The surface covered by the binder lay along an exposed β-strand edge of the target, a DUF2147 domain-containing protein from Alphaproteobacteria, and extended onto the neighboring strands and loops. The starting design, a 64-residue minibinder, paired its own strand with that edge and rested its third helix alongside. All structures and binding changes described here were computed, not observed.

Target sequence: MILRAFRSACAALCLALGAISAAQAAEPTGTWLTQNGDAHIRIAKCGTGMCGTIVWLRDPVDPTTGEAPIDMRNPDPSKRGRKVMGLRIFAMTPDNNGAYSGPIYSTDDGNTYPAKITLRPDEYLEIQGCSGSVCGKELWRKVE

Starting binder sequence: MKVDLEEARRLVMDPEFKEFLREQGWEVTVSPENVEDVDPLDAYKVIRTPFGLEIVEEYRRYKQ

The two are predicted to dock like this:
């Protein structure tokens, strides 16, 4: 009878709604290996955005000092004593295109770049950073 | 080994270098695309930070 077919259709619709939620763009959270292999970056929600923090370094000891690497290239002299390990390098906000955008800090040169992160279907994370009219893109791979 | 500012400027404008990078999973773009020149410091900062000097050295060998 029509009433029993209706109950079965309601159950299917509920499952379809769950699948729609799962099909929404995956968030770029997790721990990511940088393209050159130098660091792991943990990306996690922070407010309405995404924050990236250095959580692993391939070279955890500076060979010239024998100490943990510090943020020595920072343009602010008062910040140069900060350890690279644990440093937040970005706090990005959602953009209108389903990605996250905002400045990213590089300990390699002490510069901050406008940047965009986009999760690819092949599970690489695209990081596009810019300085003036020049932009570079690299791929980060999920750790594990 | 180093990359100087003028070399960095030339490389980011060079279609062959851009294709070499793309084959490695990297990309460099200049915006707007029809710009005739770029600030050498901007080119240097981008090339140095994402790629390191080893990528430029690999390209130099590729060109030999």

Each trial made one or more substitutions in the binder and was compared with the reference, the best design up to that point.

Trial 1 introduced T29R+S31M. Binder Thr29, in the strand, and Ser31, in the following loop, formed backbone hydrogen bonds with target Cys135 and Ser133, respectively. With both substitutions, the binder was predicted to bind far less tightly. No reliable bound arrangement emerged. The longer side chains may have disturbed the strand pairing, although their effects could not be separated.

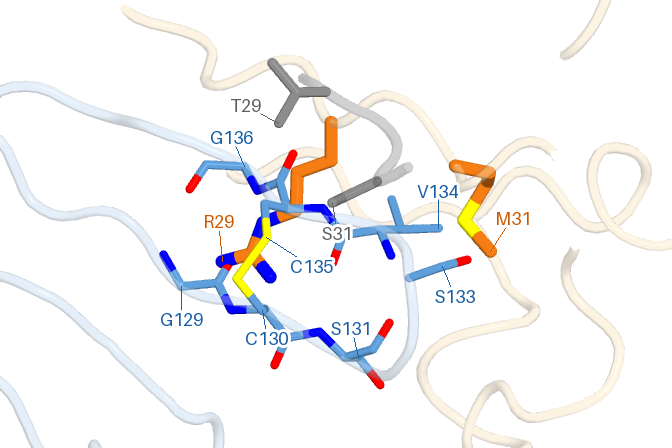
T29R+S31M laid onto the reference pose near target Ser133, Val134 and Cys135, with old side chains gray, new ones orange and target residues blue. Here and below, any dashes link polar atoms that lie close in one sampled model; the text counts only contacts that most of the models share.

Trial 2 tested K45F in the third helix, where binder Lys45 packed against target Tyr113. The substitution was predicted to disfavor complex formation. Phe45 touched target Ser131 instead of Tyr113, suggesting that a rigid ring could not reproduce the reach of a long, flexible, charged side chain.

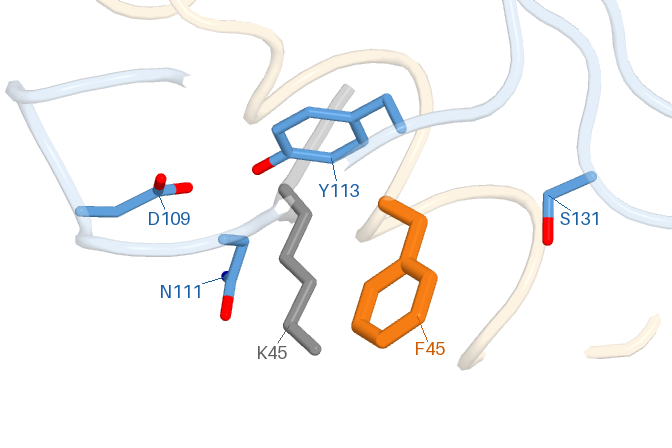
K45F with target Asp109, Asn111, Tyr113 and Ser131.

Trial 3 combined E27Q+D42G. Binder Glu27, in the strand, engaged target Lys137 through backbone pairing, packing and a salt bridge, while Asp42, in the third helix, packed against and hydrogen-bonded to target Ser131. The computed verdict for binding was severe impairment. The binder could not be placed with confidence. Glutamine cannot form the salt bridge and glycine has no side chain to bond with, so either loss could have been responsible.

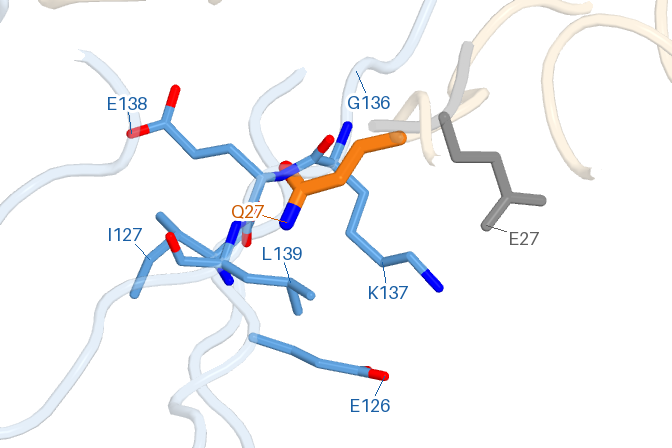
E27Q laid onto the reference pose near target Gly136, Lys137 and Glu138.

Trial 4 introduced W26Y+T49V. Binder Trp26, in the strand, lay against target Gln35 and Glu138, and Thr49, in the third helix, only grazed target Tyr113. Relative to the reference, the pair raised predicted affinity greatly. Tyr26 packed along target Gly136, Lys137 and Glu138, and Val49 settled against Tyr113. Target Val134 gained contact with binder Val30 and Asp42 but lost it with Val38. A smaller ring may have fitted the strand edge better, and a methyl in place of threonine's hydroxyl may have suited the aromatic Tyr113, but neither substitution was tested alone. Both were carried forward in the new reference.

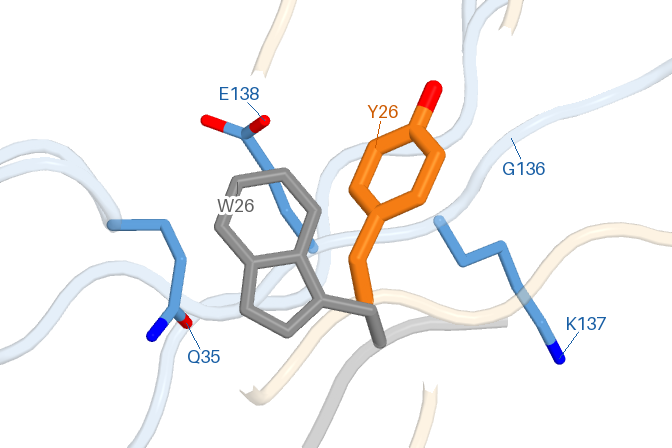
W26Y with target Gln35, Gly136, Lys137 and Glu138.

Trial 5 tested D42T+V49H. Binder Asp42 hydrogen-bonded to target Ser131 and packed against Ser131 and Val134, while Val49 rested on target Tyr113. Carrying this pair, the binder was expected to attach much less firmly. No dependable complex was obtained. Removal of the carboxylate and introduction of a bulkier, polar ring beside Tyr113 were both plausible causes.

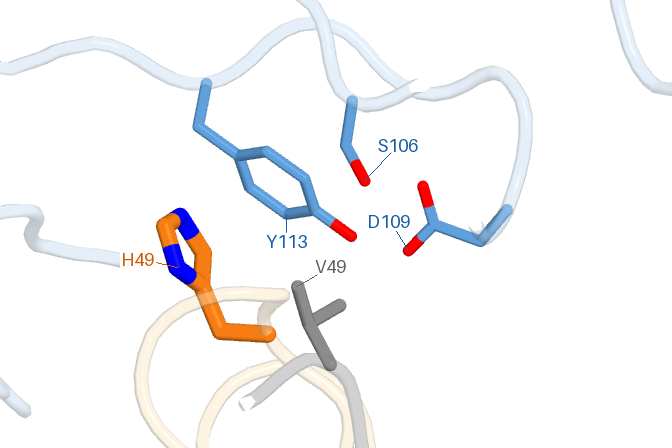
V49H with target Ser106, Asp109 and Tyr113.

Trial 6 made the substitution E33P in the loop after the binder's strand, where Glu33 had no persistent contact with the target. The change sharply decreased predicted affinity and left the bound position uncertain. Contacts did not explain this result, but proline restricts the backbone and may have distorted the loop next to the paired strand.

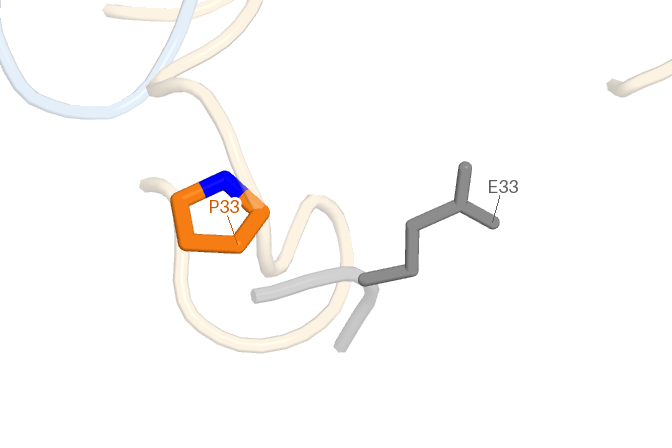
E33P laid onto the reference pose, with no target residue near enough to be drawn.

Trial 7 tested K45R, again replacing the binder lysine that packed against target Tyr113. With this substitution, the binder appeared in the prediction to bind more tightly. Arg45 kept the Tyr113 contact and added no new partner. Unlike phenylalanine, arginine preserves flexibility and positive charge, and its flat guanidinium group may have lain better against the ring than lysine's amine. K45R joined the reference.

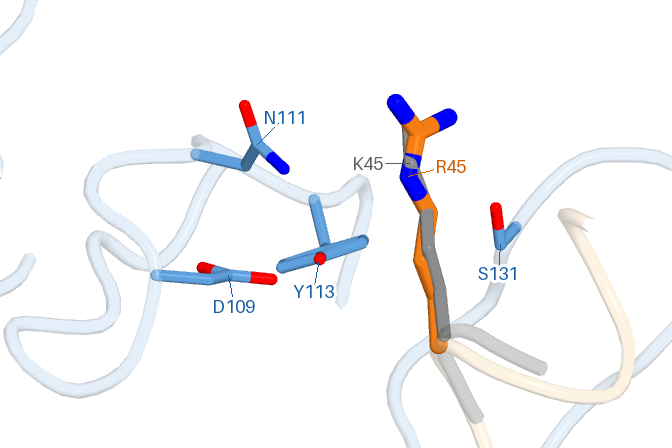
K45R with target Asp109, Asn111, Tyr113 and Ser131.

Trial 8 combined Y26T+R48Y. In the current reference, binder Tyr26 packed against target Gln35 and Glu138. Arg48, in the third helix, hydrogen-bonded to the backbone of target Asp108 but lay near the like-charged target Arg73. The pair was predicted to disfavor complex formation strongly. Thr26 kept both partners, whereas Tyr48 made no lasting contact. Binder Arg45 gained target Ser131 and Val49 gained target Asp109, while binder Val12, in the first helix, lost its contact with target Val134. The missing hydrogen bond, the smaller side chain at 26, or both apparently outweighed any relief of charge repulsion.

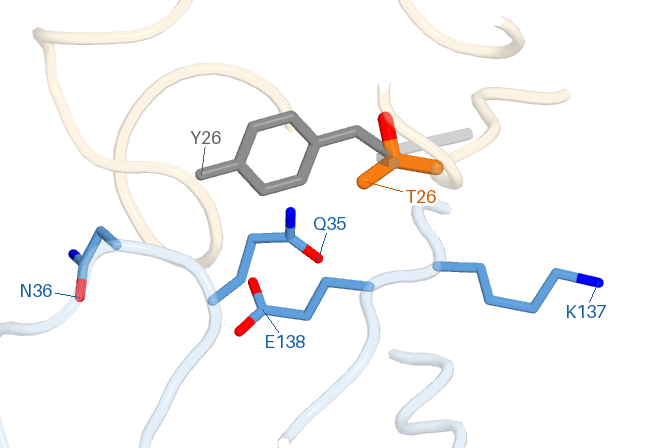
Y26T with target Gln35, Asn36, Lys137 and Glu138.

Trial 9 introduced T29N at the binder strand residue whose backbone paired with target Cys135. The computed verdict for binding was impairment. The backbone bond persisted and binder Asn34 gained contact with target Ser133, so the contacts offered no explanation. Threonine's β-branched side chain favors strand geometry, a property that both asparagine and the earlier arginine lack.

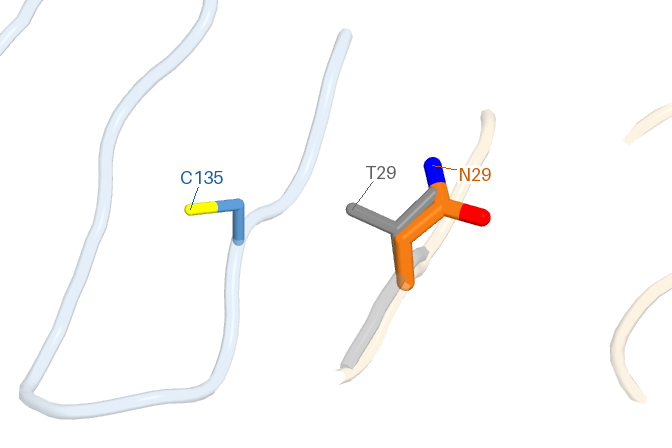
T29N with target Cys135.

Trial 10 tested Q24M in the second helix, where the backbone of binder Gln24 hydrogen-bonded to target Gln35. Against the reference, the substitution lowered predicted affinity. Met24 retained that bond and binder Val46 gained contact with target Cys135, which left the decline unexplained. A hydrophobic side chain with no target surface to cover may simply have been less suitable than a polar one.

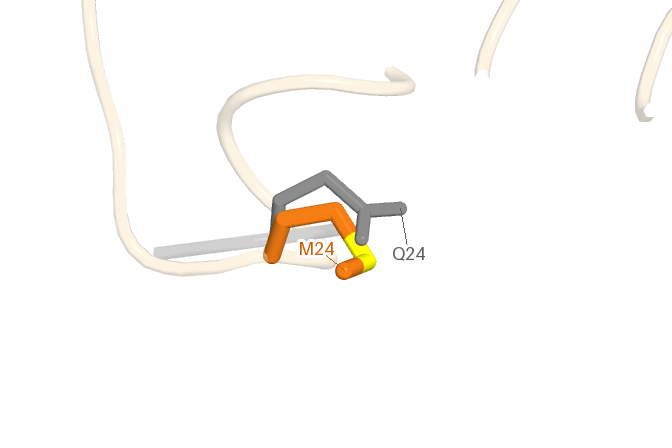
Q24M, with no target residue close enough to be shown.

Trial 11 made the single substitution D42L, replacing the binder aspartate that bonded to target Ser131 and packed against Ser131 and Val134. Carrying it, the binder was expected to attach far less firmly. No credible bound pose was found. Leucine's side chain cannot hydrogen-bond, and its greater hydrophobicity evidently did not compensate, even beside Val134.

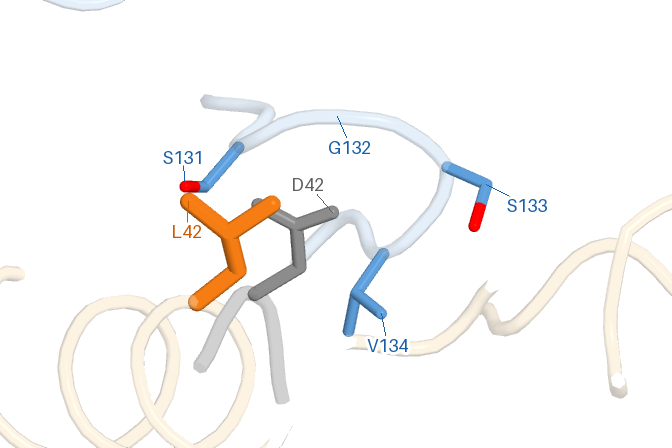
D42L with target Ser131, Gly132, Ser133 and Val134.

Trial 12 tested D42N at the same binder position facing target Ser131 and Val134. This change greatly decreased predicted affinity, and the complex was again poorly defined. Asparagine is almost the same size as aspartate and can still hydrogen-bond, so the result pointed to the carboxylate itself, through its charge or its paired acceptor oxygens.

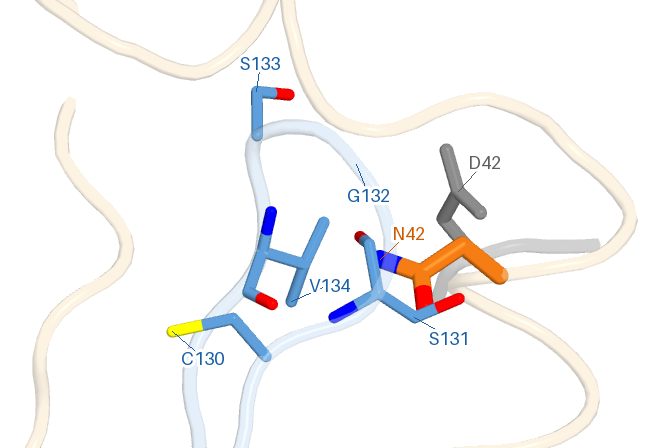
D42N laid onto the reference pose near target Ser131, Gly132, Ser133 and Val134.

Trial 13 combined Y26H+D42S, replacing the binder tyrosine against target Gln35 and Glu138 and the aspartate against Ser131 and Val134. With the pair, the binder was predicted to bind much less tightly. His26 kept Gln35 and bonded to the backbone of target Lys137 but lost Glu138. Ser42 preserved the aspartate's contacts and added a bond to the Ser131 backbone, while binder Val12 lost target Val134. Additional hydrogen bonds were therefore no guarantee of improvement. Neutral serine may have been a poor stand-in for the carboxylate, though histidine could also have contributed.

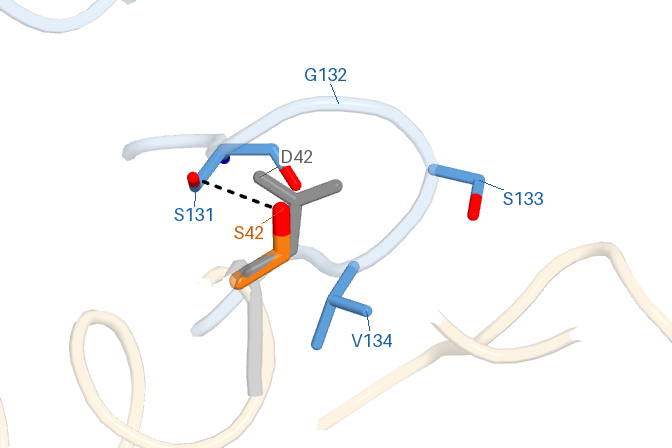
D42S with target Ser131, Gly132, Ser133 and Val134.

Trial 14 introduced D42Q in place of the binder aspartate bonded to target Ser131. The substitution was predicted to disfavor complex formation heavily, and no trustworthy pose resulted. Glutamine is neutral and longer than aspartate, consistent with a site that preferred a short, acidic side chain.

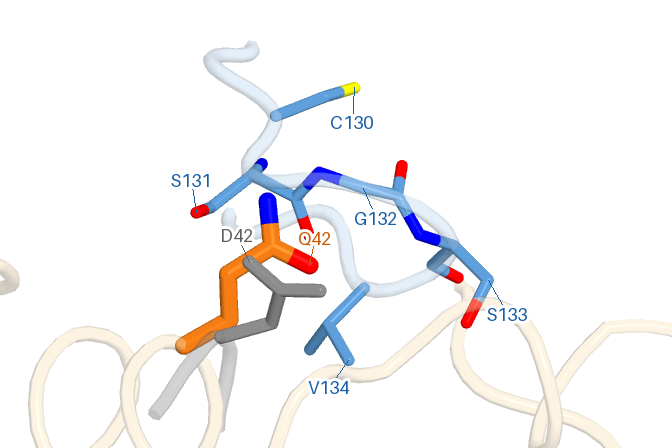
D42Q laid onto the reference pose beside target Cys130, Ser131 and Val134.

Trial 15 tested D42Q+F51D. Besides the aspartate at target Ser131, this replaced binder Phe51, which packed from the third helix onto target Gly136. The computed verdict was a large impairment of binding, with no well-defined complex. Because D42Q alone had done the same, the trial showed only that F51D did not rescue it.

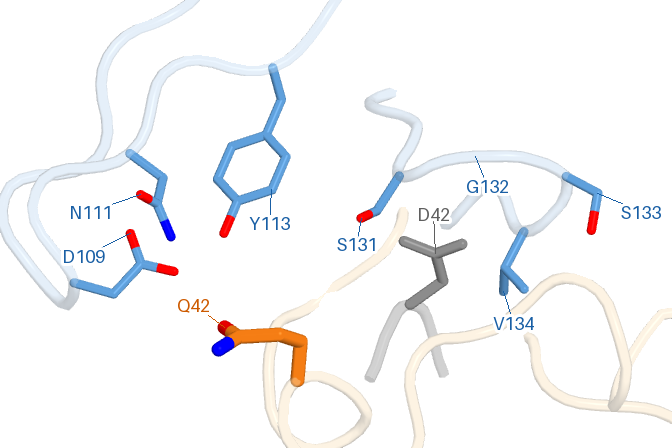
D42Q laid onto the reference pose near target Tyr113, Ser131 and Val134.

Trial 16 made the substitution P50F in the third helix, where binder Pro50 made only marginal contact with target Glu138. With the reference as the baseline, it raised predicted affinity. Phe50 packed against target Tyr113 and Gly129, binder Val49 gained target Ser106, and binder Val12 lost target Val134. The ring probably covered surface left open by glycine's lack of a side chain, adding to the packing around Tyr113. P50F was retained.

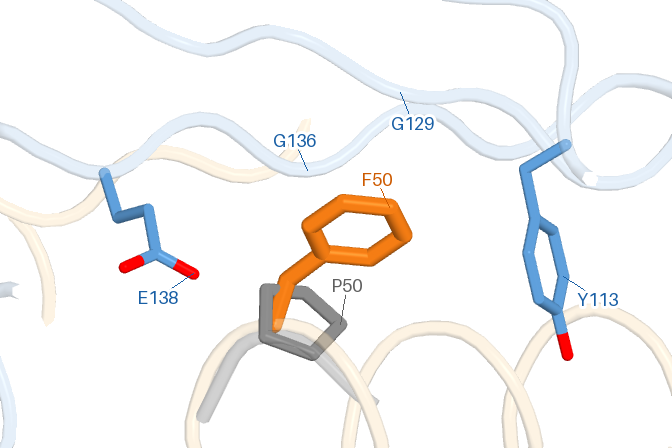
P50F with target Tyr113, Gly129, Gly136 and Glu138.

The best design overall carried W26Y+K45R+T49V+P50F. Its interface was modelled with confidence, and it was predicted to bind far better than the starting design.

Final binder sequence: MKVDLEEARRLVMDPEFKEFLREQGYEVTVSPENVEDVDPLDAYRVIRVFFGLEIVEEYRRYKQ

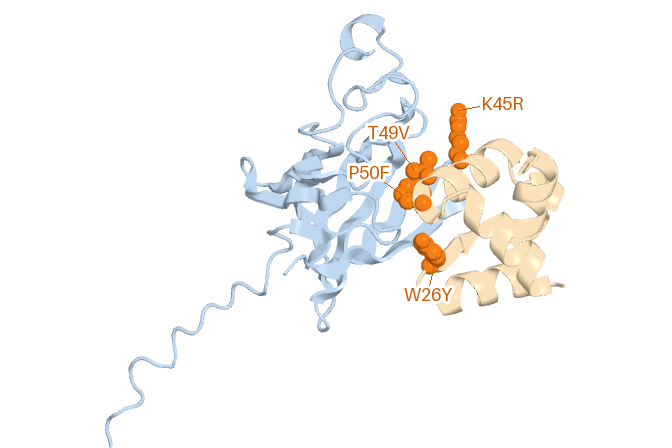
The final complex, with the target pale blue, the binder pale orange and the side chains that differ from the start as orange spheres.

Taken together, the predictions favored a binder whose backbone at positions 27, 29 and 31 paired with target Lys137, Cys135 and Ser133. The preferred strand had tyrosine at 26 against target Gln35 and Glu138, glutamate at 27 for the salt bridge to Lys137, and threonine at 29. In the third helix, the clearest requirement was aspartate at 42 facing target Ser131, since every design that replaced it fared far worse. Target Tyr113 was best served by a long, positively charged arginine at binder position 45, a small hydrophobic valine at 49 and an aromatic ring at 50. Binder Val30 and Val46 covered target Val134, Arg48 bonded to the target Asp108 backbone, and Phe51 covered target Gly136. The roles of positions 26, 27, 31, 48, 49 and 51 were less certain because they changed only in pairs, and positions 30 and 46 were never varied. The predictions argued against neutral side chains at binder position 42, phenylalanine at 45, asparagine at 29, methionine at 24 and proline at 33.